The nanobody covered a patch of the PTS glucose transporter subunit IIA from Paenibacillus psychroresistens where largely hydrophobic strands met a rim of loops, one of them ending in a pair of acidic residues. All structures were predicted, and every effect on binding was computed from their interfaces rather than measured.

Target sequence: MGMKQTIAIASPLSGEVIRLEQVPDQAFALKHMGDGVAIIPTNGRLLAPFDGIVLHLVSTKHAIIIQHASGLQLLVHFGLNTVGLQGDGFIAHVANGDQVSAGQLMMEIDLEYIQSLGYSTWTPIVVANEDYRVEIDSDYKTVLAGDSGMMNVVLPV

Starting nanobody: QVQLVESGGRLVQTGGSLRLSCAASGDISSTAAMGWFRQAPGKEREFVAAIRLRSGRTYYADSVAGRFTISRDNAKNTVALQMNSLKPEDTAIYYCAASPGPVLGFLEPYWGQGTQVTVSS

Folding the sequences together gives this model.
């Protein structure tokens, strides 16, 4: 039948969920990188949002893509313009190609250090592939890493 | 491995038009997006335009929206950037970029060598 299938994306970070359009970076706010939300994090422990594979941890460690078994690819981009840190402030506990389990610690981000250098910690979380539609039920809420219902993604039929 | 070769950059007058081309070779079957970035002297490389290869959906930086058009010729693995109403601010080296897999974003993309566009007043 033509039933709609959705994936509930657990939050990978603790913090305040905001609309992607509020991010002061056009690549994210205009959804050039994909649709999703952003988090203003309260701590820097990044947990896997689902069972999956580390598809792409960038060499500068400021962004990671995790792939779900459905093919959904979730991009987490730590802060804004943070490529300029060249990995400083980021500790990775995973590598490209690793299997991860929901709730597994993947990264530690030193939020206070990054802020002390003048960088924003606002973290876009976007679906990086086409044909997956993001549904967001609430405008704002506070989440803990691992909380369900940050956003829902409708699978392509 | 993907190789990208840009062409078409030259000197043009303000208000003029120019078409850039980027030919892709190698295995682009998994590449989800291609696009254009530019770098003016003394500035950081900035996003200009992107096209999603499967859907054909396009994206533009605000500074070029309405003036530039990105397009793809699937039969030739070529992406083009039509630039109209050029301004001196558009002077830059223009780089073609390709995503390194099914990801739409340009995280550590493949880059072309760049092509110089100079817009004189």
């Amino acid at each position: 039948m033509g039933m709609k299938q959705t994936i509930a994306i657990a939050s990978p970070l603790s913090g305040e969920v905001i609309r992607l359009e509020q991010v002061p970076d056009q690549a994210f706010a205009l959804k050039h990188m994909g649709d999703g939300v952003a988090i203003i994090p309260t701590n820097g422990r990044l947990l896997a949002p689902f069972d999956g594979i580390v598809l792409h941890l960038v060499s500068t460690k400021h962004a990671i893509i995790i792939q779900h078994a459905s093919g959904l690819q979730l991009l987490v981009h730590f802060g804004l313009n943070t490529v300029g840190l060249q990995g400083d402030g980021f500790i990775a506990h995973v590598a490209n190609g690793d299997q991860v389990s929901a709730g597994q610690l993947m990264m530690e981000i030193d939020l206070e250090y990054i802020q002390s250098l003048g960088y924003s910690t606002w973290t876009p979380i976007v679906v990086a592939n086409e044909d997956y539609r993001v549904e967001i039920d609430s405008d704002y809420k506070t989440v803990l890493a691992g909380d369900s219902g940050m956003m829902n993604v409708v699978l392509p039929v | 491995q993907v190789q990208l070769v840009e062409s078409g950059g030259r000197l043009v007058q303000t208000g003029g038009s120019l078409r850039l081309s980027c030919a892709a070779s190698g295995d682009i079957s998994s590449t989800a997006a291609m696009g254009w970035f530019r770098q003016a002297p003394g500035k950081e490389r900035e996003f200009v335009a992107a096209i999603r290869l499967r859907s054909g959906r396009t994206y533009y930086a605000d500074s070029v929206a309405g003036r530039f058009t990105i397009s793809r010729d699937n039969a030739k693995n070529t992406v083009a950037l039509q630039m109209n109403s050029l301004k001196p601010e558009d002077t830059a080296i223009y780089y073609c970029a390709a995503s390194p897999g099914p990801v739409l974003g340009f995280l550590e993309p493949y880059w072309g060598q760049g092509t110089q566009v100079t817009v004189s007043s």

Residues were numbered sequentially along each chain, not by an antibody scheme. In the starting model, the binder's CDR3 lay across the strands, with Val103 against target Ile65 and Leu107 against Ala63, Ile65 and Leu75. Binder Leu104 followed the target loop from Ala128 to Glu130, and Glu108 hydrogen-bonded to target His56 and Ser59. From CDR2, Arg52 and Ser55 met target Glu130, while Arg54 paired with Asp131. Binder Phe47 and Tyr59 rested on target His32, and Asp62 on Gln26. Each mutant was made from, and compared with, the working design, meaning the best one up to that point.

Arg57Val, in CDR2, was a predicted gain over the starting nanobody. Neither the arginine nor the valine kept a steady contact with the target, so the interface did not explain the result. A compact, β-branched side chain may have steadied this edge of CDR2 better than a long, charged one. The mutant became the working design.

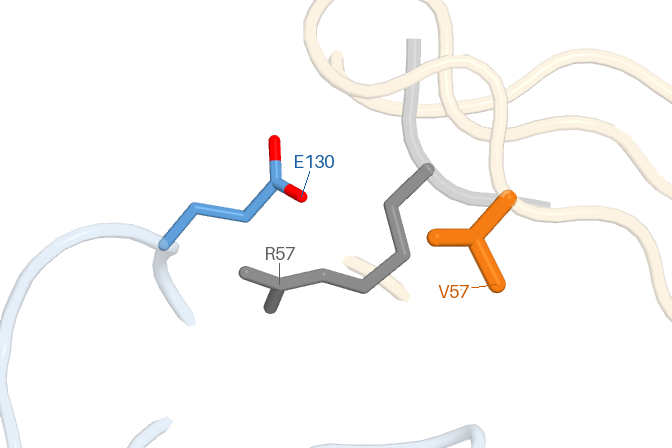
Arg57Val near target Glu130, with the old side chain in gray, the new one in orange and target residues in blue. Throughout, dashed lines are the polar contacts of just the one model drawn; some don't hold up in repeat predictions, and the text doesn't count them.

The Glu108Lys mutant, in CDR3, was predicted to bind far less strongly. The glutamate had lain against target Val58 and Ser59, hydrogen-bonding to His56, to Ser59 and to the Ser59 backbone. With lysine, the nanobody could not be placed reliably on the target. A carboxylate accepts hydrogen bonds whereas a lysine amine donates them, so the replacement probably dismantled this polar anchor. Glu108 stayed.

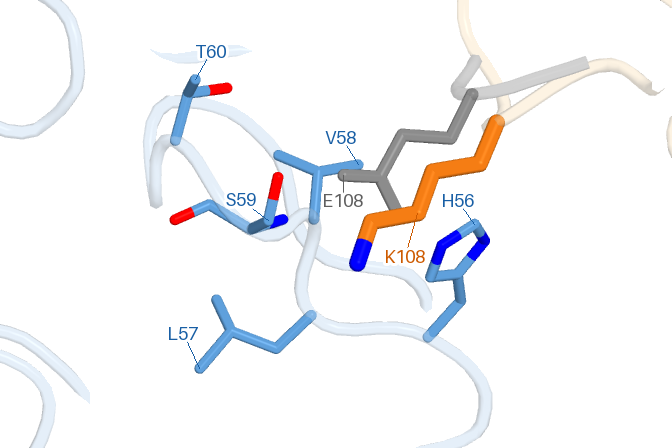
Glu108Lys laid onto the earlier design's pose, beside target His56, Val58, Ser59 and Thr60.

For Val103Asn, in CDR3, the computed binding outlook was negative. Valine had rested on target Ile65, whereas asparagine lay against Gln73 and Ala128. Binder Leu107 picked up target Val58, but hydrogen bonds were lost from Arg52 to the target Lys31 backbone, from Ser55 to Glu130, and between the backbones of Leu104 and target Ala128. A polar amide seemed a poor partner for Ile65, and valine was retained.

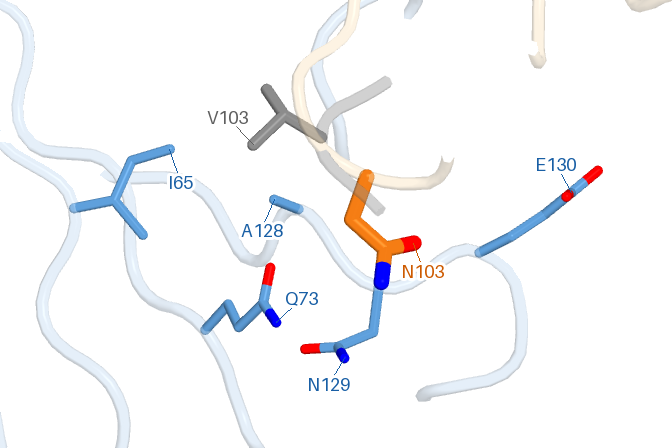
Val103Asn with target Ile65, Gln73 and Ala128 to Glu130.

Leu104Ile, in CDR3, came out as a predicted gain against the working design. Both side chains touched target Met33, Ala128 and Glu130, and both residues made the backbone hydrogen bond to Ala128. Nearby, binder Leu107 traded target Leu75 for Val58, and Arg52 lost a hydrogen bond to the target His32 backbone. These changes offered no clear cause, though isoleucine's β-branch may have favored an extended backbone suited to pairing with Ala128. Ile104 joined Val57 in the working design.

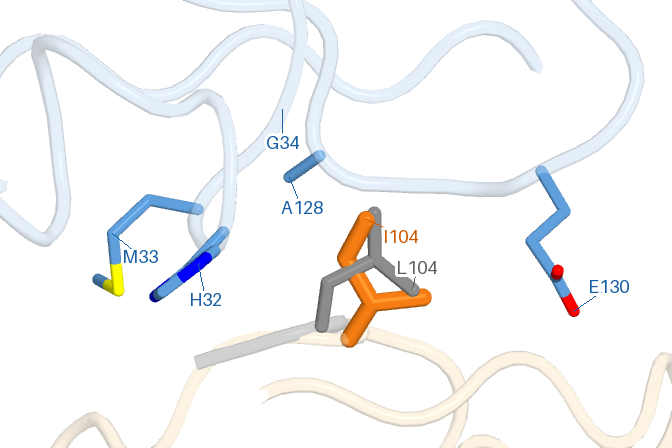
Leu104Ile among target His32, Met33, Gly34, Ala128 and Glu130.

Val103Asn, now made alongside Ile104, was expected to bind less strongly. This time the asparagine remained against target Ile65, as the valine had, but the neighboring Ile104 lost its side-chain contact with target Ala128. Touching Ile65 was apparently not enough, perhaps because an amide pays to shed its water and gets no hydrogen bond back from a hydrocarbon. The replacement was dropped.

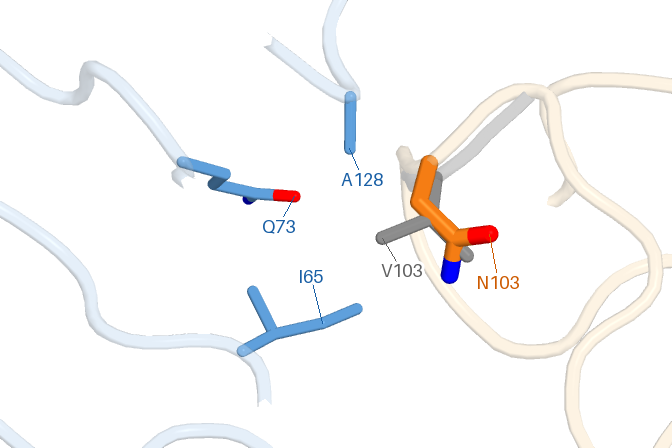
Val103Asn beside target Ile65, Gln73 and Ala128.

With Gly101Phe, in CDR3, the predicted outlook was strongly negative. Glycine had made no lasting contact, while the new ring reached target Leu55, His56 and Ile65, and the nanobody shifted its pose. Binder Val103 moved from Ile65 to target Met33. The salt bridge from Arg52 to target Glu130 and the hydrogen bond from Asp62 to target Gln26 both disappeared. The ring seemed to win its contacts by displacing better ones, and Gly101 was kept.

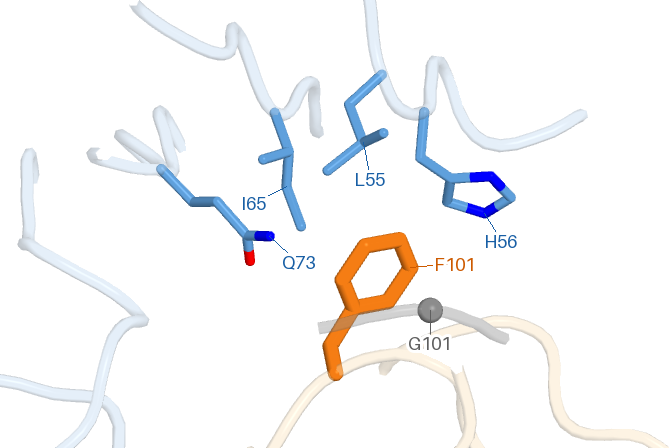
Gly101Phe with target Leu55, His56, Ile65 and Gln73, the old binder laid onto the new pose.

The modelled result of Gly105Trp, in CDR3, was a large loss. Glycine had only grazed target Met33, and the tryptophan mutant had no dependable docked position. There may have been no room for an indole so close to the target, or the loop may have needed a backbone turn that glycine makes most easily. The working design was unchanged.

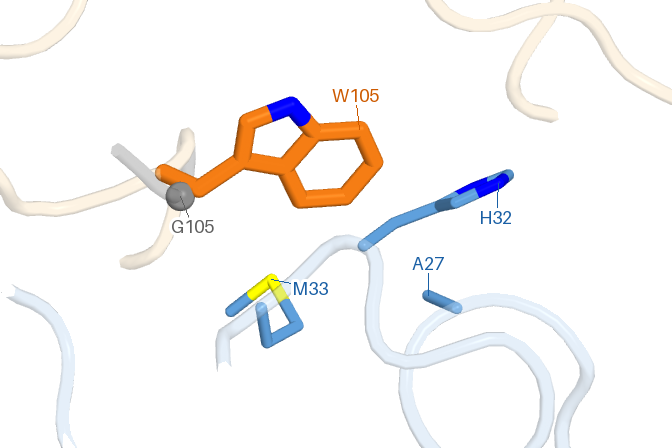
Gly105Trp near target Ala27, His32 and Met33.

The Phe106Trp mutant, one residue further along CDR3, was also predicted to bind much more weakly. Phenylalanine had made only marginal contact with target Met33, yet with tryptophan no convincing complex formed. So light a contact could hardly account for this. The phenyl ring may instead have supported the loop from within, in a space that did not fit a larger ring. Phe106 remained.

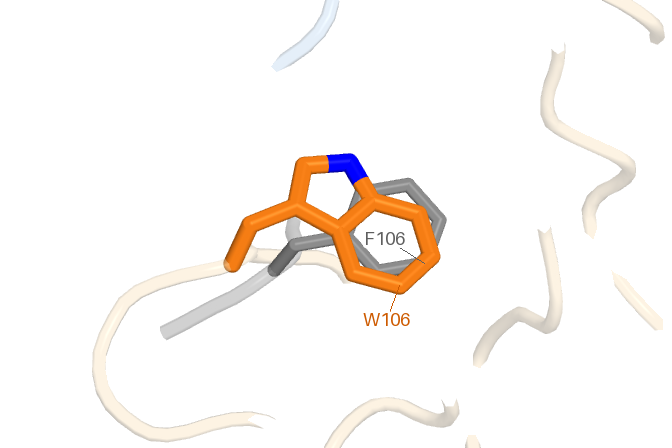
Close-up of Arg54's fellow binder position 106 carrying Phe106Trp, with no target residue near enough to be drawn.

For Arg54Ser, in CDR2, the computed outlook was sharply negative. Arginine had formed a salt bridge with target Asp131, and the serine mutant's placement was too uncertain to read contacts from. Serine has neither the charge nor the reach to replace that pairing, which suggested that the acidic loop was an important point of attachment. Arg54 was retained.

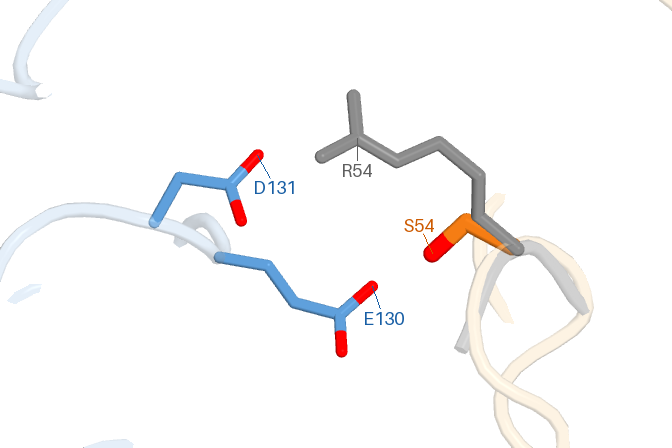
Arg54Ser laid onto the earlier design's pose, next to target Glu130 and Asp131.

Pro100Arg, in CDR3, was a predicted gain relative to the working design. Proline and arginine alike only brushed target His56, and no new hydrogen bond or salt bridge appeared, so the contacts left the gain unexplained. Releasing proline's backbone constraint may have let the loop settle better, or the added positive charge may have suited an acidic target. Arg100 was carried forward with Val57 and Ile104.

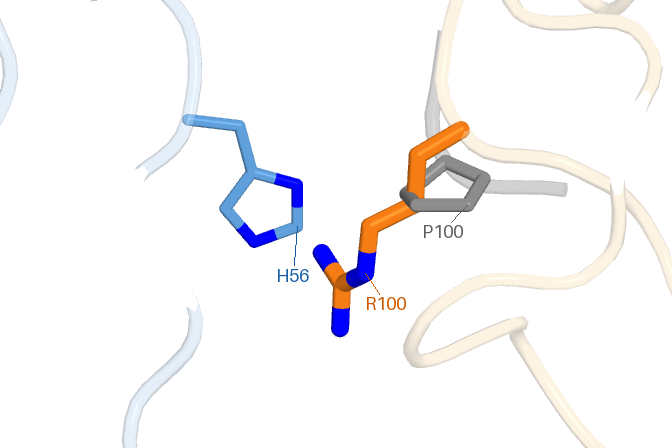
Pro100Arg beside target His56.

Val103Asn, made with Arg100 in place, was expected to bind far less strongly. Valine here touched both target Ile65 and Ala128, but asparagine kept only Ile65, and binder Arg54 lost a salt bridge to target Glu130. The details differed between backgrounds, but each time the amide fared worse, consistent with a site that preferred a nonpolar side chain. Val103 stayed.

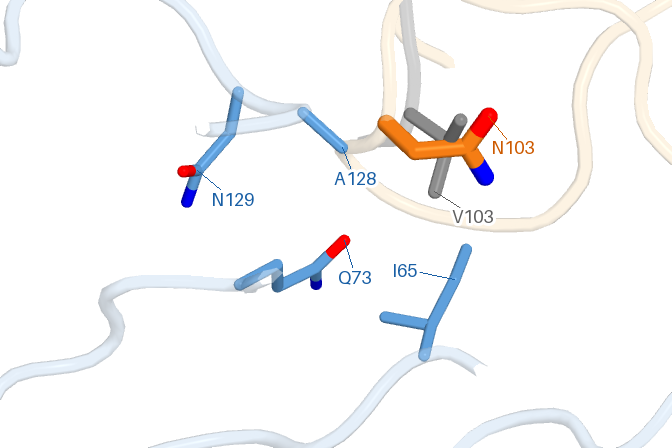
Val103Asn among target Ile65, Gln73, Ala128 and Asn129.

The predicted outlook for Pro102Ala, in CDR3, was strongly negative. Proline had skimmed target Gln73, Ala128 and Asn129, while alanine rested on Ala128 and hydrogen-bonded to Gln73 through its backbone. Binder Arg100, Val103 and Glu108 also gained contact with target His56, Leu75 and Ser59, respectively. However, Arg52 lost its hydrogen bond to the target Lys31 backbone, Arg54 its salt bridge to Glu130, and Ile104 its contact with Met33. Proline's rigidity probably held the loop in a shape that allowed those interactions, and it was kept.

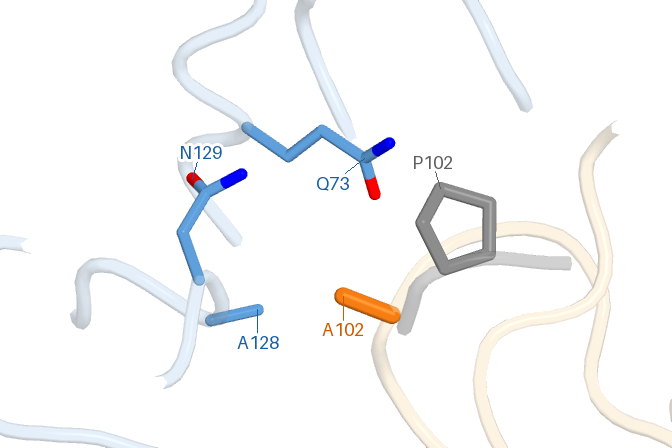
Pro102Ala with target Gln73, Ala128 and Asn129.

Gly101Phe, now next to Arg100, gave a large computed loss. As before, the ring met target Leu55, His56 and Ile65 where glycine had no steady partner, and binder Val103 left Ile65 for Met33. Ile104 lost Met33, Pro102 reached target Glu130, and Arg52 switched its hydrogen bond from the backbone of target Lys31 to that of His32. In both backgrounds, the ring appeared to crowd Val103 off its site. The replacement was not adopted.

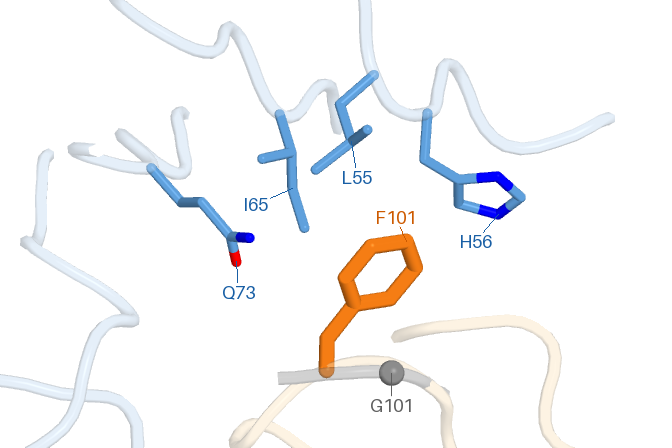
Gly101Phe beside target Leu55, His56, Ile65 and Gln73.

The Phe106Tyr mutant was predicted to bind much less strongly. In place of phenylalanine's faint contact with target Met33, there was no trustworthy arrangement of the complex at all. Tyrosine adds only a hydroxyl, so aromatic character alone did not suffice. A snug, nonpolar space would explain the intolerance of both tyrosine and tryptophan. Phenylalanine was retained.

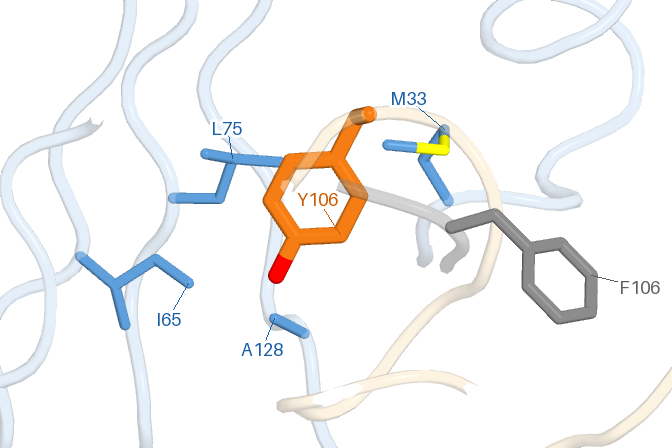
Phe106Tyr laid onto the earlier design's pose, with target Met33, Ile65, Leu75 and Ala128.

For Phe106Gln, the modelled outlook was strongly negative as well. Glutamine removed the ring that had grazed target Met33, and the nanobody again found no well-defined position. Larger, hydroxylated and flexible polar side chains had all fared badly, pointing to a structural role for the plain phenyl ring, although the target contacts could not confirm it. The working design kept Phe106.

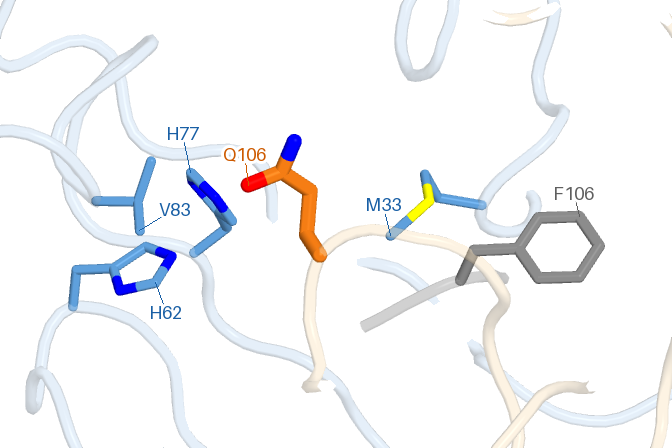
Phe106Gln laid onto the earlier design's pose, with target Met33, His62, His77 and Val83.

Ile104Leu, which restored the starting residue, was a large predicted loss. Leucine preserved the backbone hydrogen bond to target Ala128 and the contacts from Ala128 to Glu130, but lacked isoleucine's contact with Met33. Since leucine had reached Met33 in an earlier background, that contact was at most part of the explanation. The comparison favored isoleucine in both directions, plausibly through the position of its branch, and Ile104 stayed.

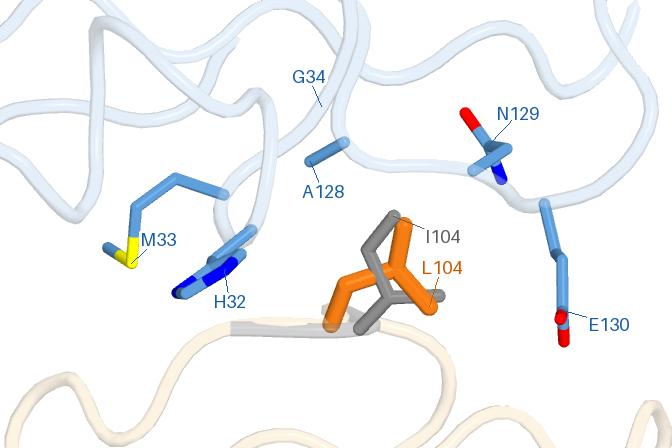
Ile104Leu between target His32 to Gly34 and Ala128 to Glu130.

The Gly105Ser mutant was expected to bind far more weakly. Glycine had lightly touched target His32 and Met33. Serine sat more firmly against Met33, but binder Arg54 lost its salt bridge to target Glu130. With a small side chain faring badly as well as a large one, the loop likely depended on glycine's backbone freedom or very close approach. Gly105 was kept.

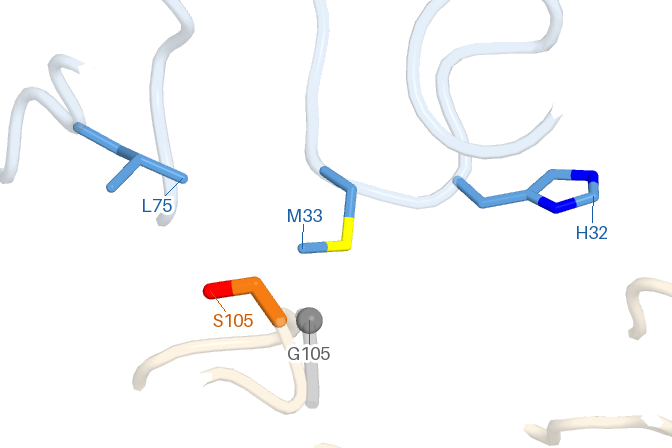
Gly105Ser near target His32, Met33 and Leu75.

The best design overall was Arg57Val/Pro100Arg/Leu104Ile. It was predicted to bind far better than the starting nanobody, with moderate confidence in the modelled interface.

Final nanobody: QVQLVESGGRLVQTGGSLRLSCAASGDISSTAAMGWFRQAPGKEREFVAAIRLRSGVTYYADSVAGRFTISRDNAKNTVALQMNSLKPEDTAIYYCAASRGPVIGFLEPYWGQGTQVTVSS

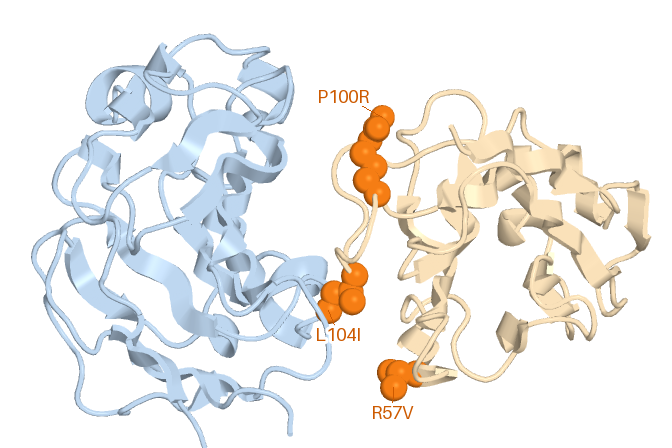
The whole final complex, with the target in pale blue, the binder in pale orange and the side chains that differ from the start as orange spheres.

On this target, the predictions favored a hydrophobic CDR3 held between polar anchors. At the center, they preferred nonpolar Val103 against target Ile65 and Ala128, and β-branched Ile104 against Met33 and the Ala128 to Glu130 loop, with its backbone bonded to Ala128. On one side, they favored a long, positive side chain at binder position 54 for target Glu130 and Asp131. On the other, they favored an acidic hydrogen-bond acceptor at 108 for target His56 and Ser59. The remaining contacts came from binder positions that were never varied: Leu107 on target Val58, Ala63 and Ile65, Arg52 on the Lys31 backbone and Glu130, Ser55 on Glu130, Tyr59 on His32, and Asp62 on Gln26.

Binder residues with little direct contact mattered too. The models preferred Val57 and Arg100, for reasons the contacts did not reveal, and kept Gly101, Pro102, Gly105 and Phe106, probably because they shaped the loop. They disfavored adding side chains at those glycines, relaxing Pro102, altering the Phe106 ring, putting an amide at 103, and removing the charge at 54 or reversing it at 108. New contacts brought no predicted benefit when they came at the expense of the established ones.